# Fitting a helical minibinder to a Ferrovibrio PAS domain-containing protein

Target, a Ferrovibrio PAS domain-containing protein (possibly a single domain): MQYDFAGLMDALTLDSHRALAAHWLELHAAGGGALPRVTAIDPLSLGRHLPDICILNHDGGNVFRFRLAGGHVNDFYGGEVRGKLLTDLLPSPTRERLIGMAHAVLRPPAAILHGMSGMLPQWNYSVALQRLSLPLADASGRARHIISATVHSRHEPDRAQDSVIIDFQRQYRIPVTDVPAQATGSQ

Starting binder, 63 residues: MLTKDAKEALEEFKEIMKKNPEIFSKITEKQAEEALKKRQKKGFSKKKLLMLIILYFISLIFN

Modelled complex:
């Protein structure tokens, strides 16, 4: 089982995750391995995937605020989330768990891939939520922002199930220091 | 107050909760109705609304 950067890249099977990762890696390489700045994120590079994208500002302590959120993110939360605190959208204990995940992206800066799915017997389909989160720097170069691509999907299973089955995608956490800067690449 | 699709989604979600109490026993019908009211909008089908609220409640229960 491979929990390094190559393994993370192999696990990115969804188009929105691939588009976000490609854009972030391009910026990271262009900066010689520096954490990409939030202001360098280019909406044109994300294109049709913008509905799956959100950016959080870390305003200190446990305060994470939506800087922006695409329409699919708003649909999941049931309204416009821009300007809202992450803590205002979720009850305990999920609140504390998602805050912990946000800190894990920033301190030390790391890429995180996480997901879950559920099989629903009477509908002959499953639902899934899969999120890639990446850290971004503020103007001072400190990790103060999180960009995420979250995909919500449903699929018809190959066979009917007798009960709900909840499945968690394995979490990948790759410190940014382990991400190749391409300047060190093969000759 | 609920759209037609949201009312249909609510009735179907109630059956899901009843048939799967090991997962949904702590979710009330009021919470399900409020979740649908919050997420309904023009063009959203029953199936899309069900996907959204099932993912939301499962994420709260198992995350």

The target site combined a helical edge, including Asp75, Phe76 and Thr94, with a largely nonpolar strand surface, including Met116, Val127, Ile166 and Phe168. The binder laid its third helix across both, while its first helix met the target's Trp123 loop. All structures and outcomes here were computed, and none was checked by experiment.

Each variant carried edits to the template, meaning the best binder so far, initially the starting sequence.

## 1. Ile16Phe and Lys41Pro

The predicted effect of Ile16Phe with Lys41Pro was strongly negative, and no reliable complex emerged. Ile16 had rested against target Trp123, and Lys41 had formed a salt bridge with target Asp75. Proline cannot supply that charge and restricts the backbone, although the bulkier phenylalanine may also have contributed.

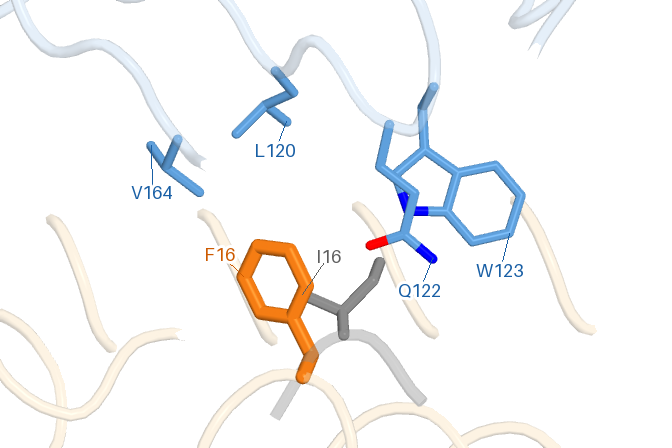
Ile16Phe near target Gln122 and Trp123, with the old side chain gray, the new one orange and target residues blue. In every panel, a dashed line is a polar contact in that particular model; the text counts only contacts that most of the models share.

## 2. Leu50Met and Tyr56Ser

Leu50Met with Tyr56Ser had a negative predicted effect. Leu50 had leaned on target Trp123, whereas methionine only grazed target Tyr125. Ser56 still reached target Phe76, but offered much less surface than tyrosine. Either loss of nonpolar contact could explain the decline.

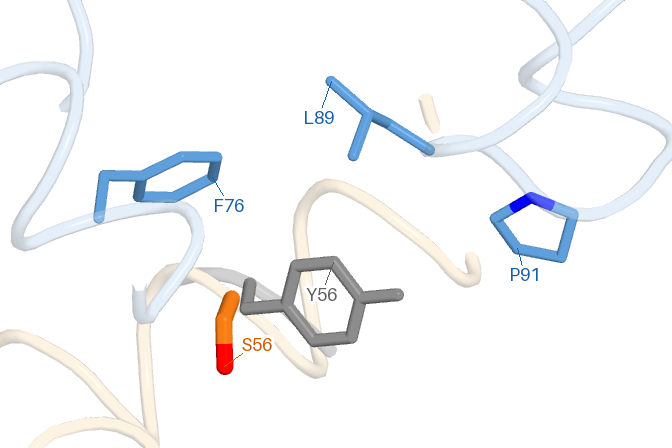
Tyr56Ser beside target Phe76, Leu89 and Pro91.

## 3. Arg39Trp and Leu52Ser

For Arg39Trp and Leu52Ser, the predicted effect was sharply negative, leaving the binder's placement uncertain. Arg39 had hydrogen-bonded to the backbone of target Phe76, and Leu52 had lain against target Asp75. Replacing a flexible donor with a rigid ring, while shrinking the leucine, plausibly disrupted this edge.

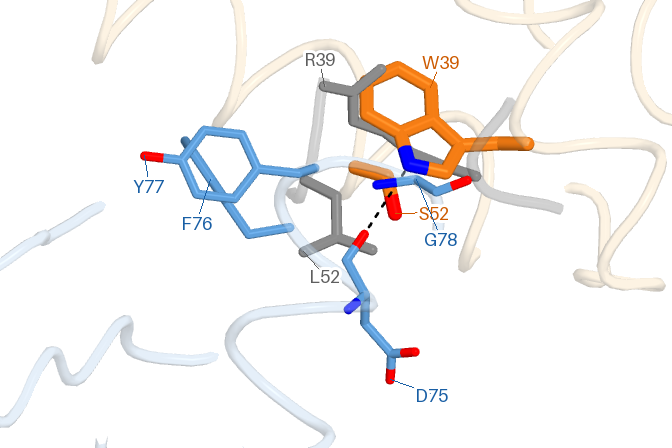
Arg39Trp and Leu52Ser near target Asp75, Phe76 and Gly78.

## 4. Lys38Glu and Ile58Met

Combining Lys38Glu with Ile58Met produced a large negative predicted effect. Glu38 stayed against target Gly78, while Met58 kept target Met116 and Ile166 and added Val127. Binder Ser59 also gained a backbone hydrogen bond to target Thr94. These contacts did not explain the setback, though the new acid may have been unwelcome near target Asp75.

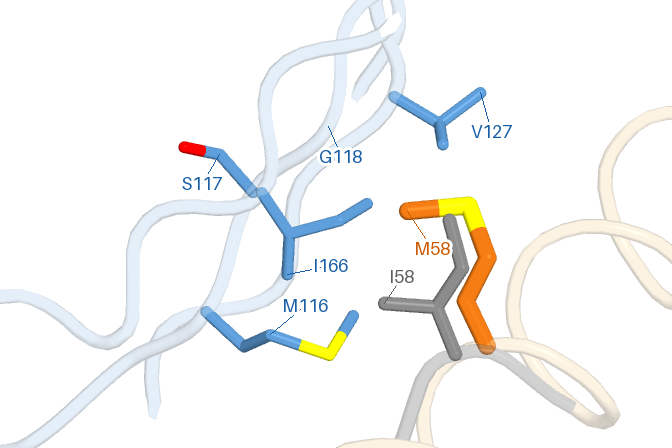
Ile58Met among target Met116, Val127 and Ile166.

## 5. Glu12Ile and Met51Ile

With Glu12Ile and Met51Ile, the predicted effect was strongly negative and no dependable pose remained. Glu12 had hydrogen-bonded to target Trp123, which an isoleucine side chain cannot do. Met51 had spanned target Val127, His152, Ser153 and Arg154, perhaps too far a reach for a shorter, branched residue.

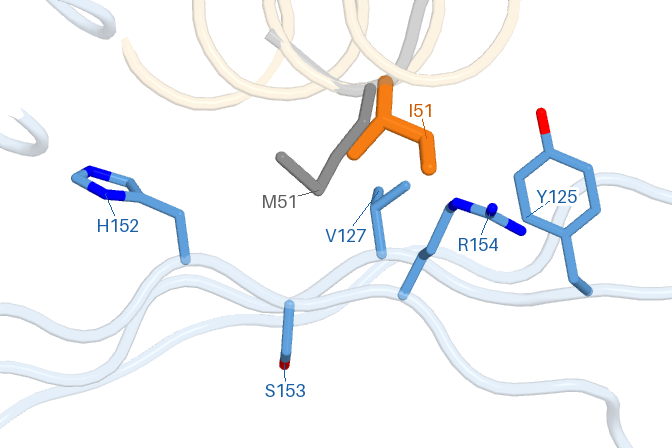
Met51Ile overlaid on the template's pose, near target Val127, His152 and Arg154.

## 6. Leu52Gln and Phe62Trp

Leu52Gln and Phe62Trp together had a heavily negative predicted effect, with no trustworthy binding arrangement. Glutamine put a polar group where leucine had met target Asp75. Phe62 had covered target Ile166 and Phe168, where tryptophan's double ring may have been too broad.

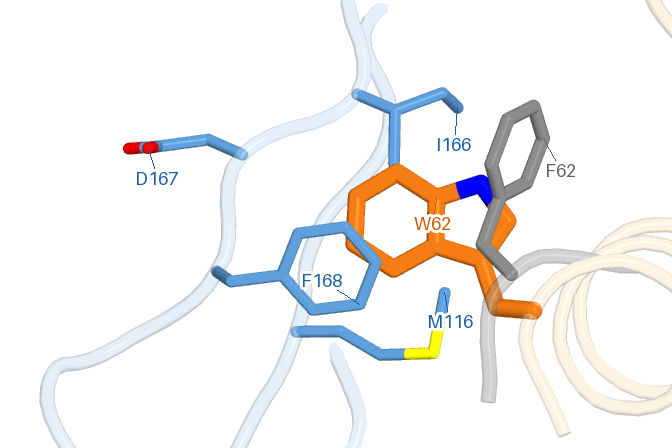
Phe62Trp overlaid on the template's pose, beside target Ile166 and Phe168.

## 7. Arg39Ile and Ile58Tyr

The pairing of Arg39Ile and Ile58Tyr was strongly negative in its predicted effect, and the complex could not be modelled reliably. Isoleucine removed the side-chain donor for target Phe76's backbone. Tyrosine may also have crowded the space Ile58 had occupied against target Met116 and Ile166.

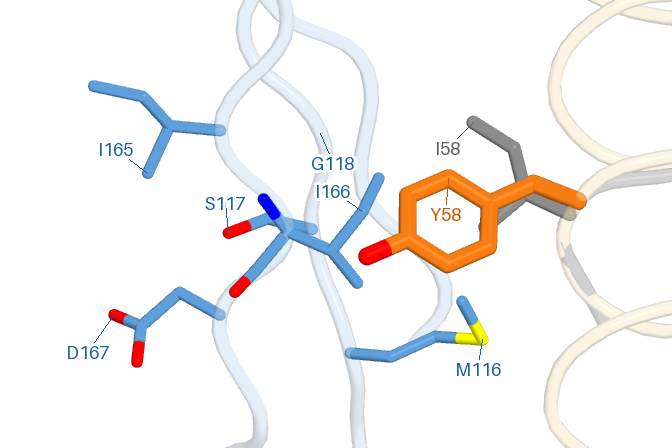
Ile58Tyr overlaid on the template's pose, near target Met116, Gly118 and Ile166.

## 8. Leu55Ile and Tyr56Phe

Leu55Ile with Tyr56Phe gave a large negative predicted effect and no credible pose. Leu55 had nestled against target Val127, Ala128 and His152, and Tyr56 against target Phe76. Moving a branch point and deleting a hydroxyl are small changes, suggesting that at least one position was exacting.

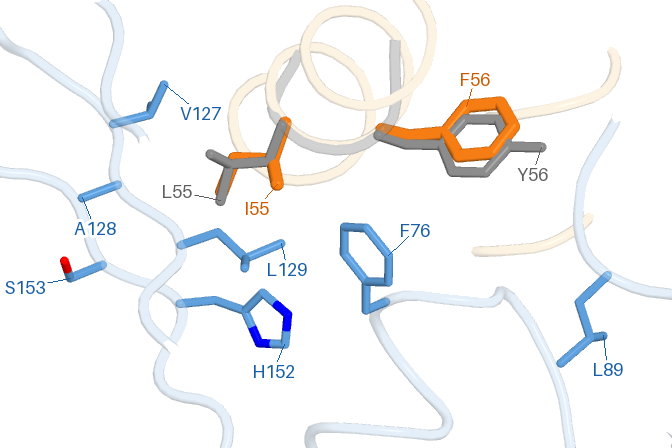
Leu55Ile and Tyr56Phe overlaid on the template's pose, near target Phe76, Val127 and His152.

## 9. Ser59Asn and Leu60Met

For Ser59Asn with Leu60Met, the predicted effect was steeply negative. Asn59 contacted target Phe76, which serine had only brushed. Met60 kept target Pro91 and the backbone hydrogen bond to Thr94, but shifted its packing from Thr94 to Leu90. Elsewhere, binder Lys41 lost its salt bridge, and Lys47 and Met51 lost target Arg154 and His152 respectively, suggesting that the binder had shifted.

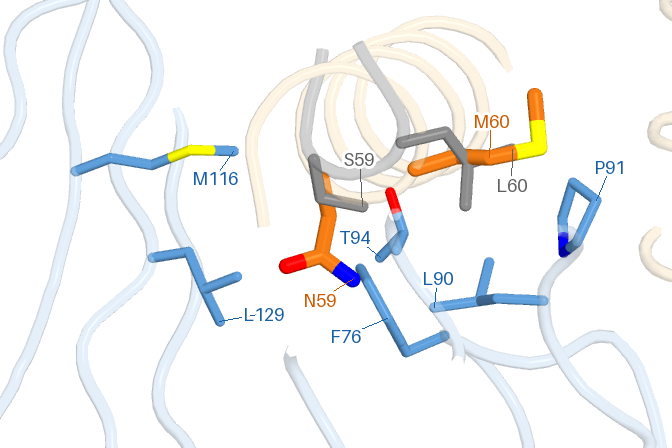
Ser59Asn and Leu60Met near target Phe76, Leu90, Pro91 and Thr94.

## 10. Lys47Tyr and Ser59Trp

Lys47Tyr and Ser59Trp had a strongly negative predicted effect, leaving the docking unresolved. Tyrosine removed a positive charge beside target Arg154, which might have been expected to help. However, Ser59 had sat just within reach of target Phe76, Thr94 and Met116, where tryptophan probably lacked room.

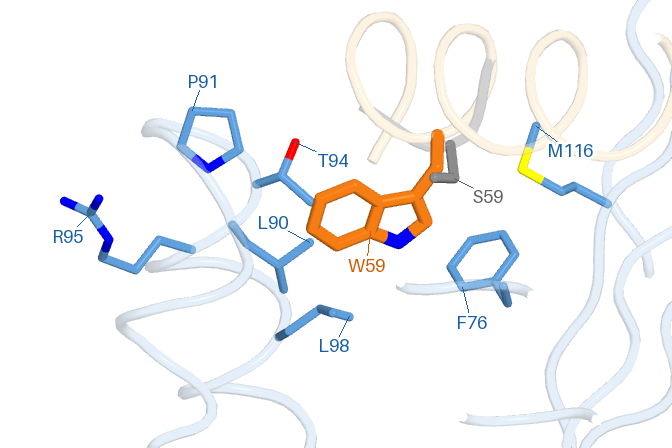
Ser59Trp overlaid on the template's pose, among target Phe76, Thr94 and Met116.

## 11. Tyr56Phe and Asn63Tyr

A large negative predicted effect followed Tyr56Phe with Asn63Tyr. Tyr63 traded a backbone hydrogen bond to target Arg97 for packing against target Thr94, Leu98, Met101 and His114. Meanwhile, Phe56 only skimmed target Phe76, and binder Lys48 lost its salt bridge to target Asp75. Losses along this edge may have outweighed the new terminal contacts.

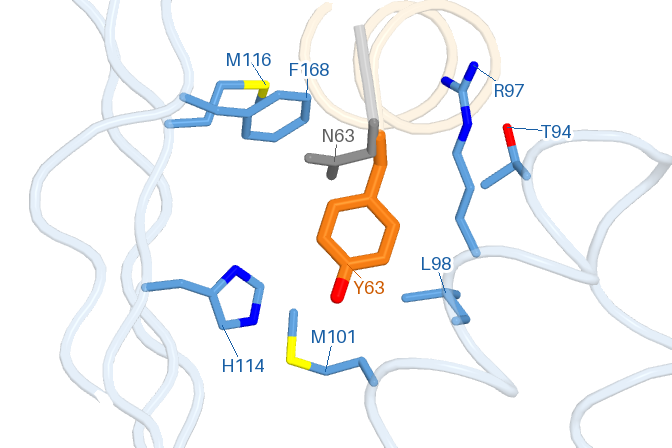
Asn63Tyr near target Thr94, Leu98, Met101 and His114.

## 12. Met51Ile and Ile54Leu

Met51Ile with Ile54Leu was deeply negative in predicted effect and yielded no convincing complex. Ile54 had touched target Leu120 and Trp123, and leucine preserved its nonpolar character. Met51Ile had now featured in two such setbacks, pointing tentatively to methionine's reach toward target His152 and Arg154.

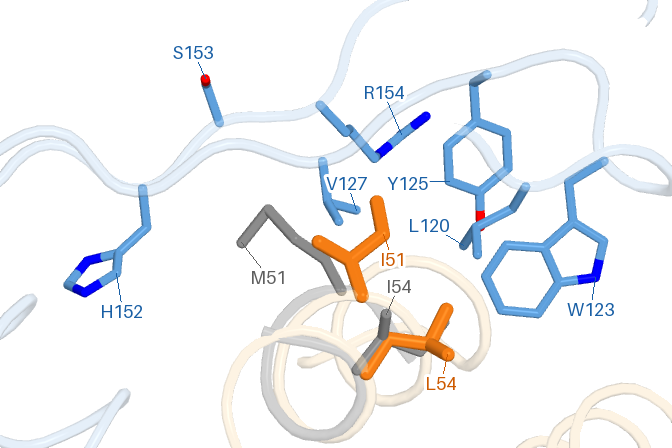
Met51Ile and Ile54Leu overlaid on the template's pose, near target Leu120, Val127 and His152.

## 13. Glu12Arg and Lys38Asp

The predicted effect of Glu12Arg and Lys38Asp was strongly negative. Arg12 still lay against target Trp123 but lost the hydrogen bond, and Asp38 remained beside target Gly78. Binder Arg39 gained a hydrogen bond to target Tyr77's backbone, while Lys47 and Met51 lost target Arg154 and His152 respectively. As in variant 4, an acid at position 38 was a possible culprit.

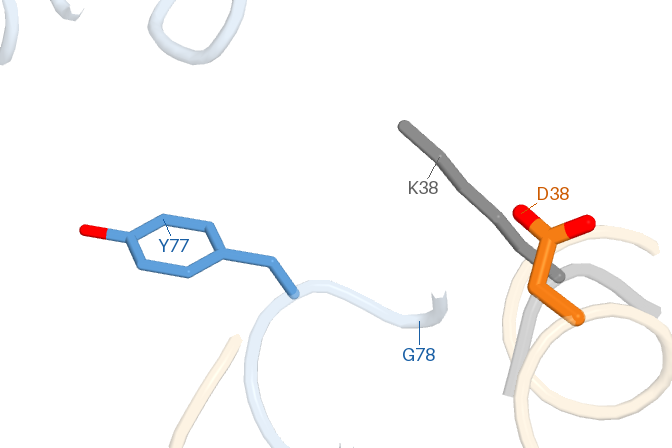
Lys38Asp beside target Tyr77 and Gly78.

## 14. Ile58Leu and Phe62Tyr

Ile58Leu with Phe62Tyr had a positive predicted effect, and this variant became the template. Leu58 retained target Met116 and Ile166, Tyr62 retained target Ile166 and Phe168, and binder Lys47 gained a salt bridge to target Glu156. Leucine favors helices more than isoleucine and may have seated better, but neither edit was tested alone.

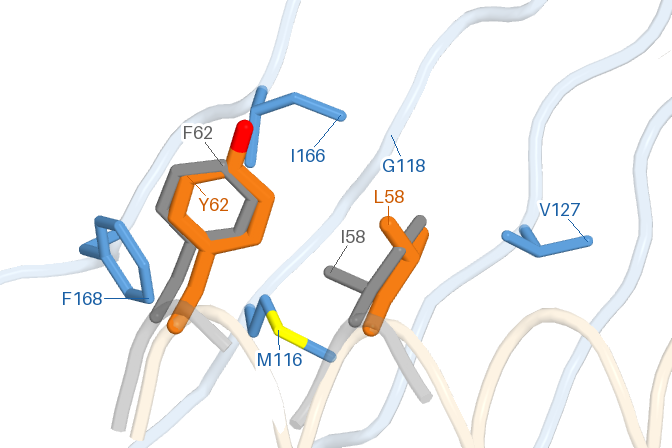
Ile58Leu and Phe62Tyr against target Met116, Ile166 and Phe168.

## 15. Lys19Arg and Met51Ser

With Lys19Arg and Met51Ser, the predicted effect was severely negative and the binder's position became uncertain. Arginine preserved the charge of Lys19, which had touched target Gln122. Serine was the likelier cause, being too short to span target Val127, His152 and Arg154 as methionine had.

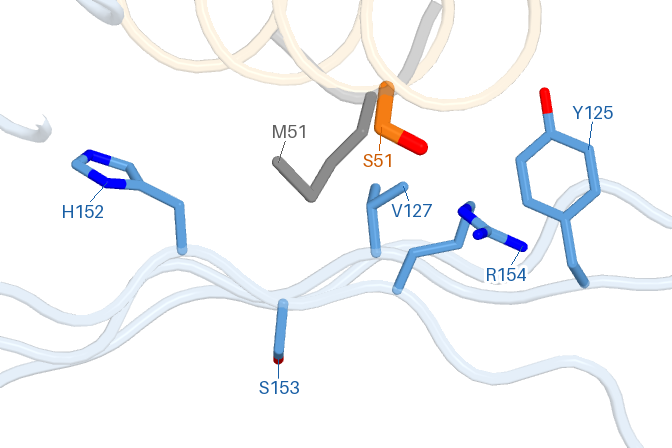
Met51Ser overlaid on the template's pose, near target Val127, His152 and Arg154.

## 16. Arg39Lys and Tyr56Phe

Arg39Lys with Tyr56Phe brought a large negative predicted effect, without a reliable pose. Both original residues had engaged target Phe76, arginine through a backbone hydrogen bond and tyrosine through packing. Lysine can still donate such a bond, so suspicion fell on Tyr56Phe, which had also accompanied the setbacks in variants 8 and 11.

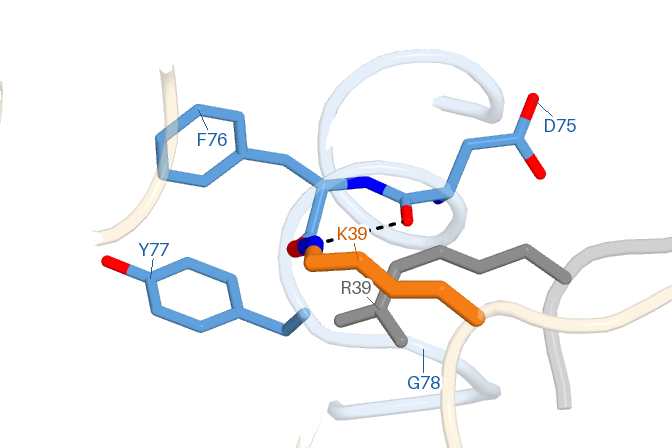
Arg39Lys near target Asp75, Phe76 and Gly78.

## 17. Ile54Leu and Asn63Leu

For Ile54Leu and Asn63Leu, the predicted effect was positive, and both were carried into the template. Leu54 kept target Leu120 and exchanged Tyr125 for Val127. Position 63 gave up its backbone hydrogen bond, by then to target Thr94, and settled against target Met116. Binder Glu12 regained its hydrogen bond to target Trp123, while Asn20 swapped one with target Gln122 for contact with Val164.

Better coverage of the nonpolar strands was a plausible reason. The result also suggested that Met51Ile had been the main liability in variant 12.

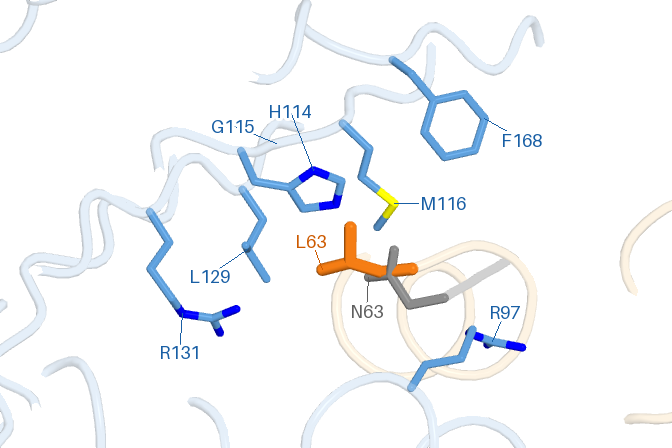
Asn63Leu near target His114, Met116 and Phe168.

## 18. Arg39Lys and Tyr56Trp

The predicted effect of Arg39Lys with Tyr56Trp was essentially neutral, so the template stayed. Lys39 kept the hydrogen bond to target Phe76's backbone but no longer touched Gly78. Trp56 extended from target Phe76 to Tyr77 and Leu90, while binder Glu12 lost its hydrogen bond to target Trp123. Lysine's acceptability here further implicated Tyr56Phe in variant 16, although the templates differed.

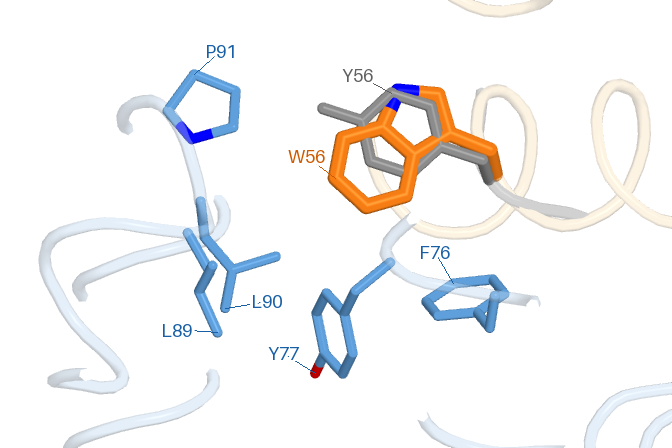
Tyr56Trp beside target Phe76, Tyr77 and Leu90.

## The resulting design

The best design was variant 17, carrying Ile54Leu, Ile58Leu, Phe62Tyr and Asn63Leu. Its predicted improvement over the start was large, and its interface was modelled with confidence.

Final binder: MLTKDAKEALEEFKEIMKKNPEIFSKITEKQAEEALKKRQKKGFSKKKLLMLILLYFLSLIYL

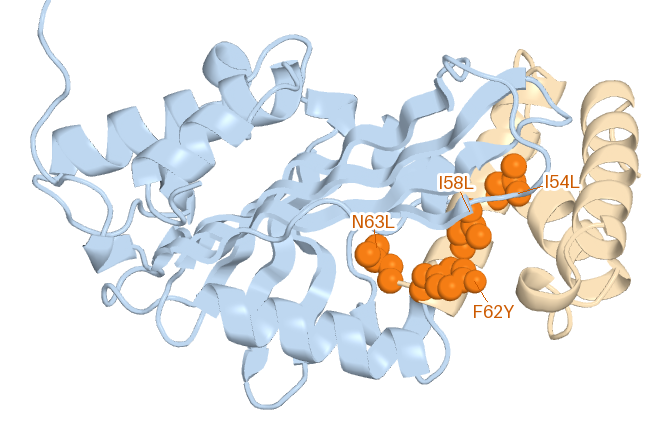
The final complex, with the target pale blue, the binder pale orange and the changed side chains as orange spheres.

## What this target wants

Because edits came in pairs, preferences at single positions remain inferences. The predictions favor a third helix with closely fitting nonpolar side chains. These include Met51 across target Val127, His152 and Arg154, Leu55 beside target Phe76 and Val127, and Leu60 on target Pro91 and Thr94. Leucines at 54, 58 and 63 and tyrosine at 62 suit the target surface formed by Leu120, Met116, Ile166 and Phe168. Position 56 appears to want an aromatic with a hydrogen-bond donor, tyrosine or tryptophan, and position 59 a small residue.

At the rim, the predictions favor keeping Lys41, Lys48 and Leu52 around target Asp75, arginine or lysine at 39 for target Phe76's backbone, and Glu12 against target Trp123. They argue against acids at 38, shorter residues at 51, polar residues at 52, phenylalanine at 56 and bulky rings at 58 or 59. Added contacts alone were a poor guide to predicted improvement.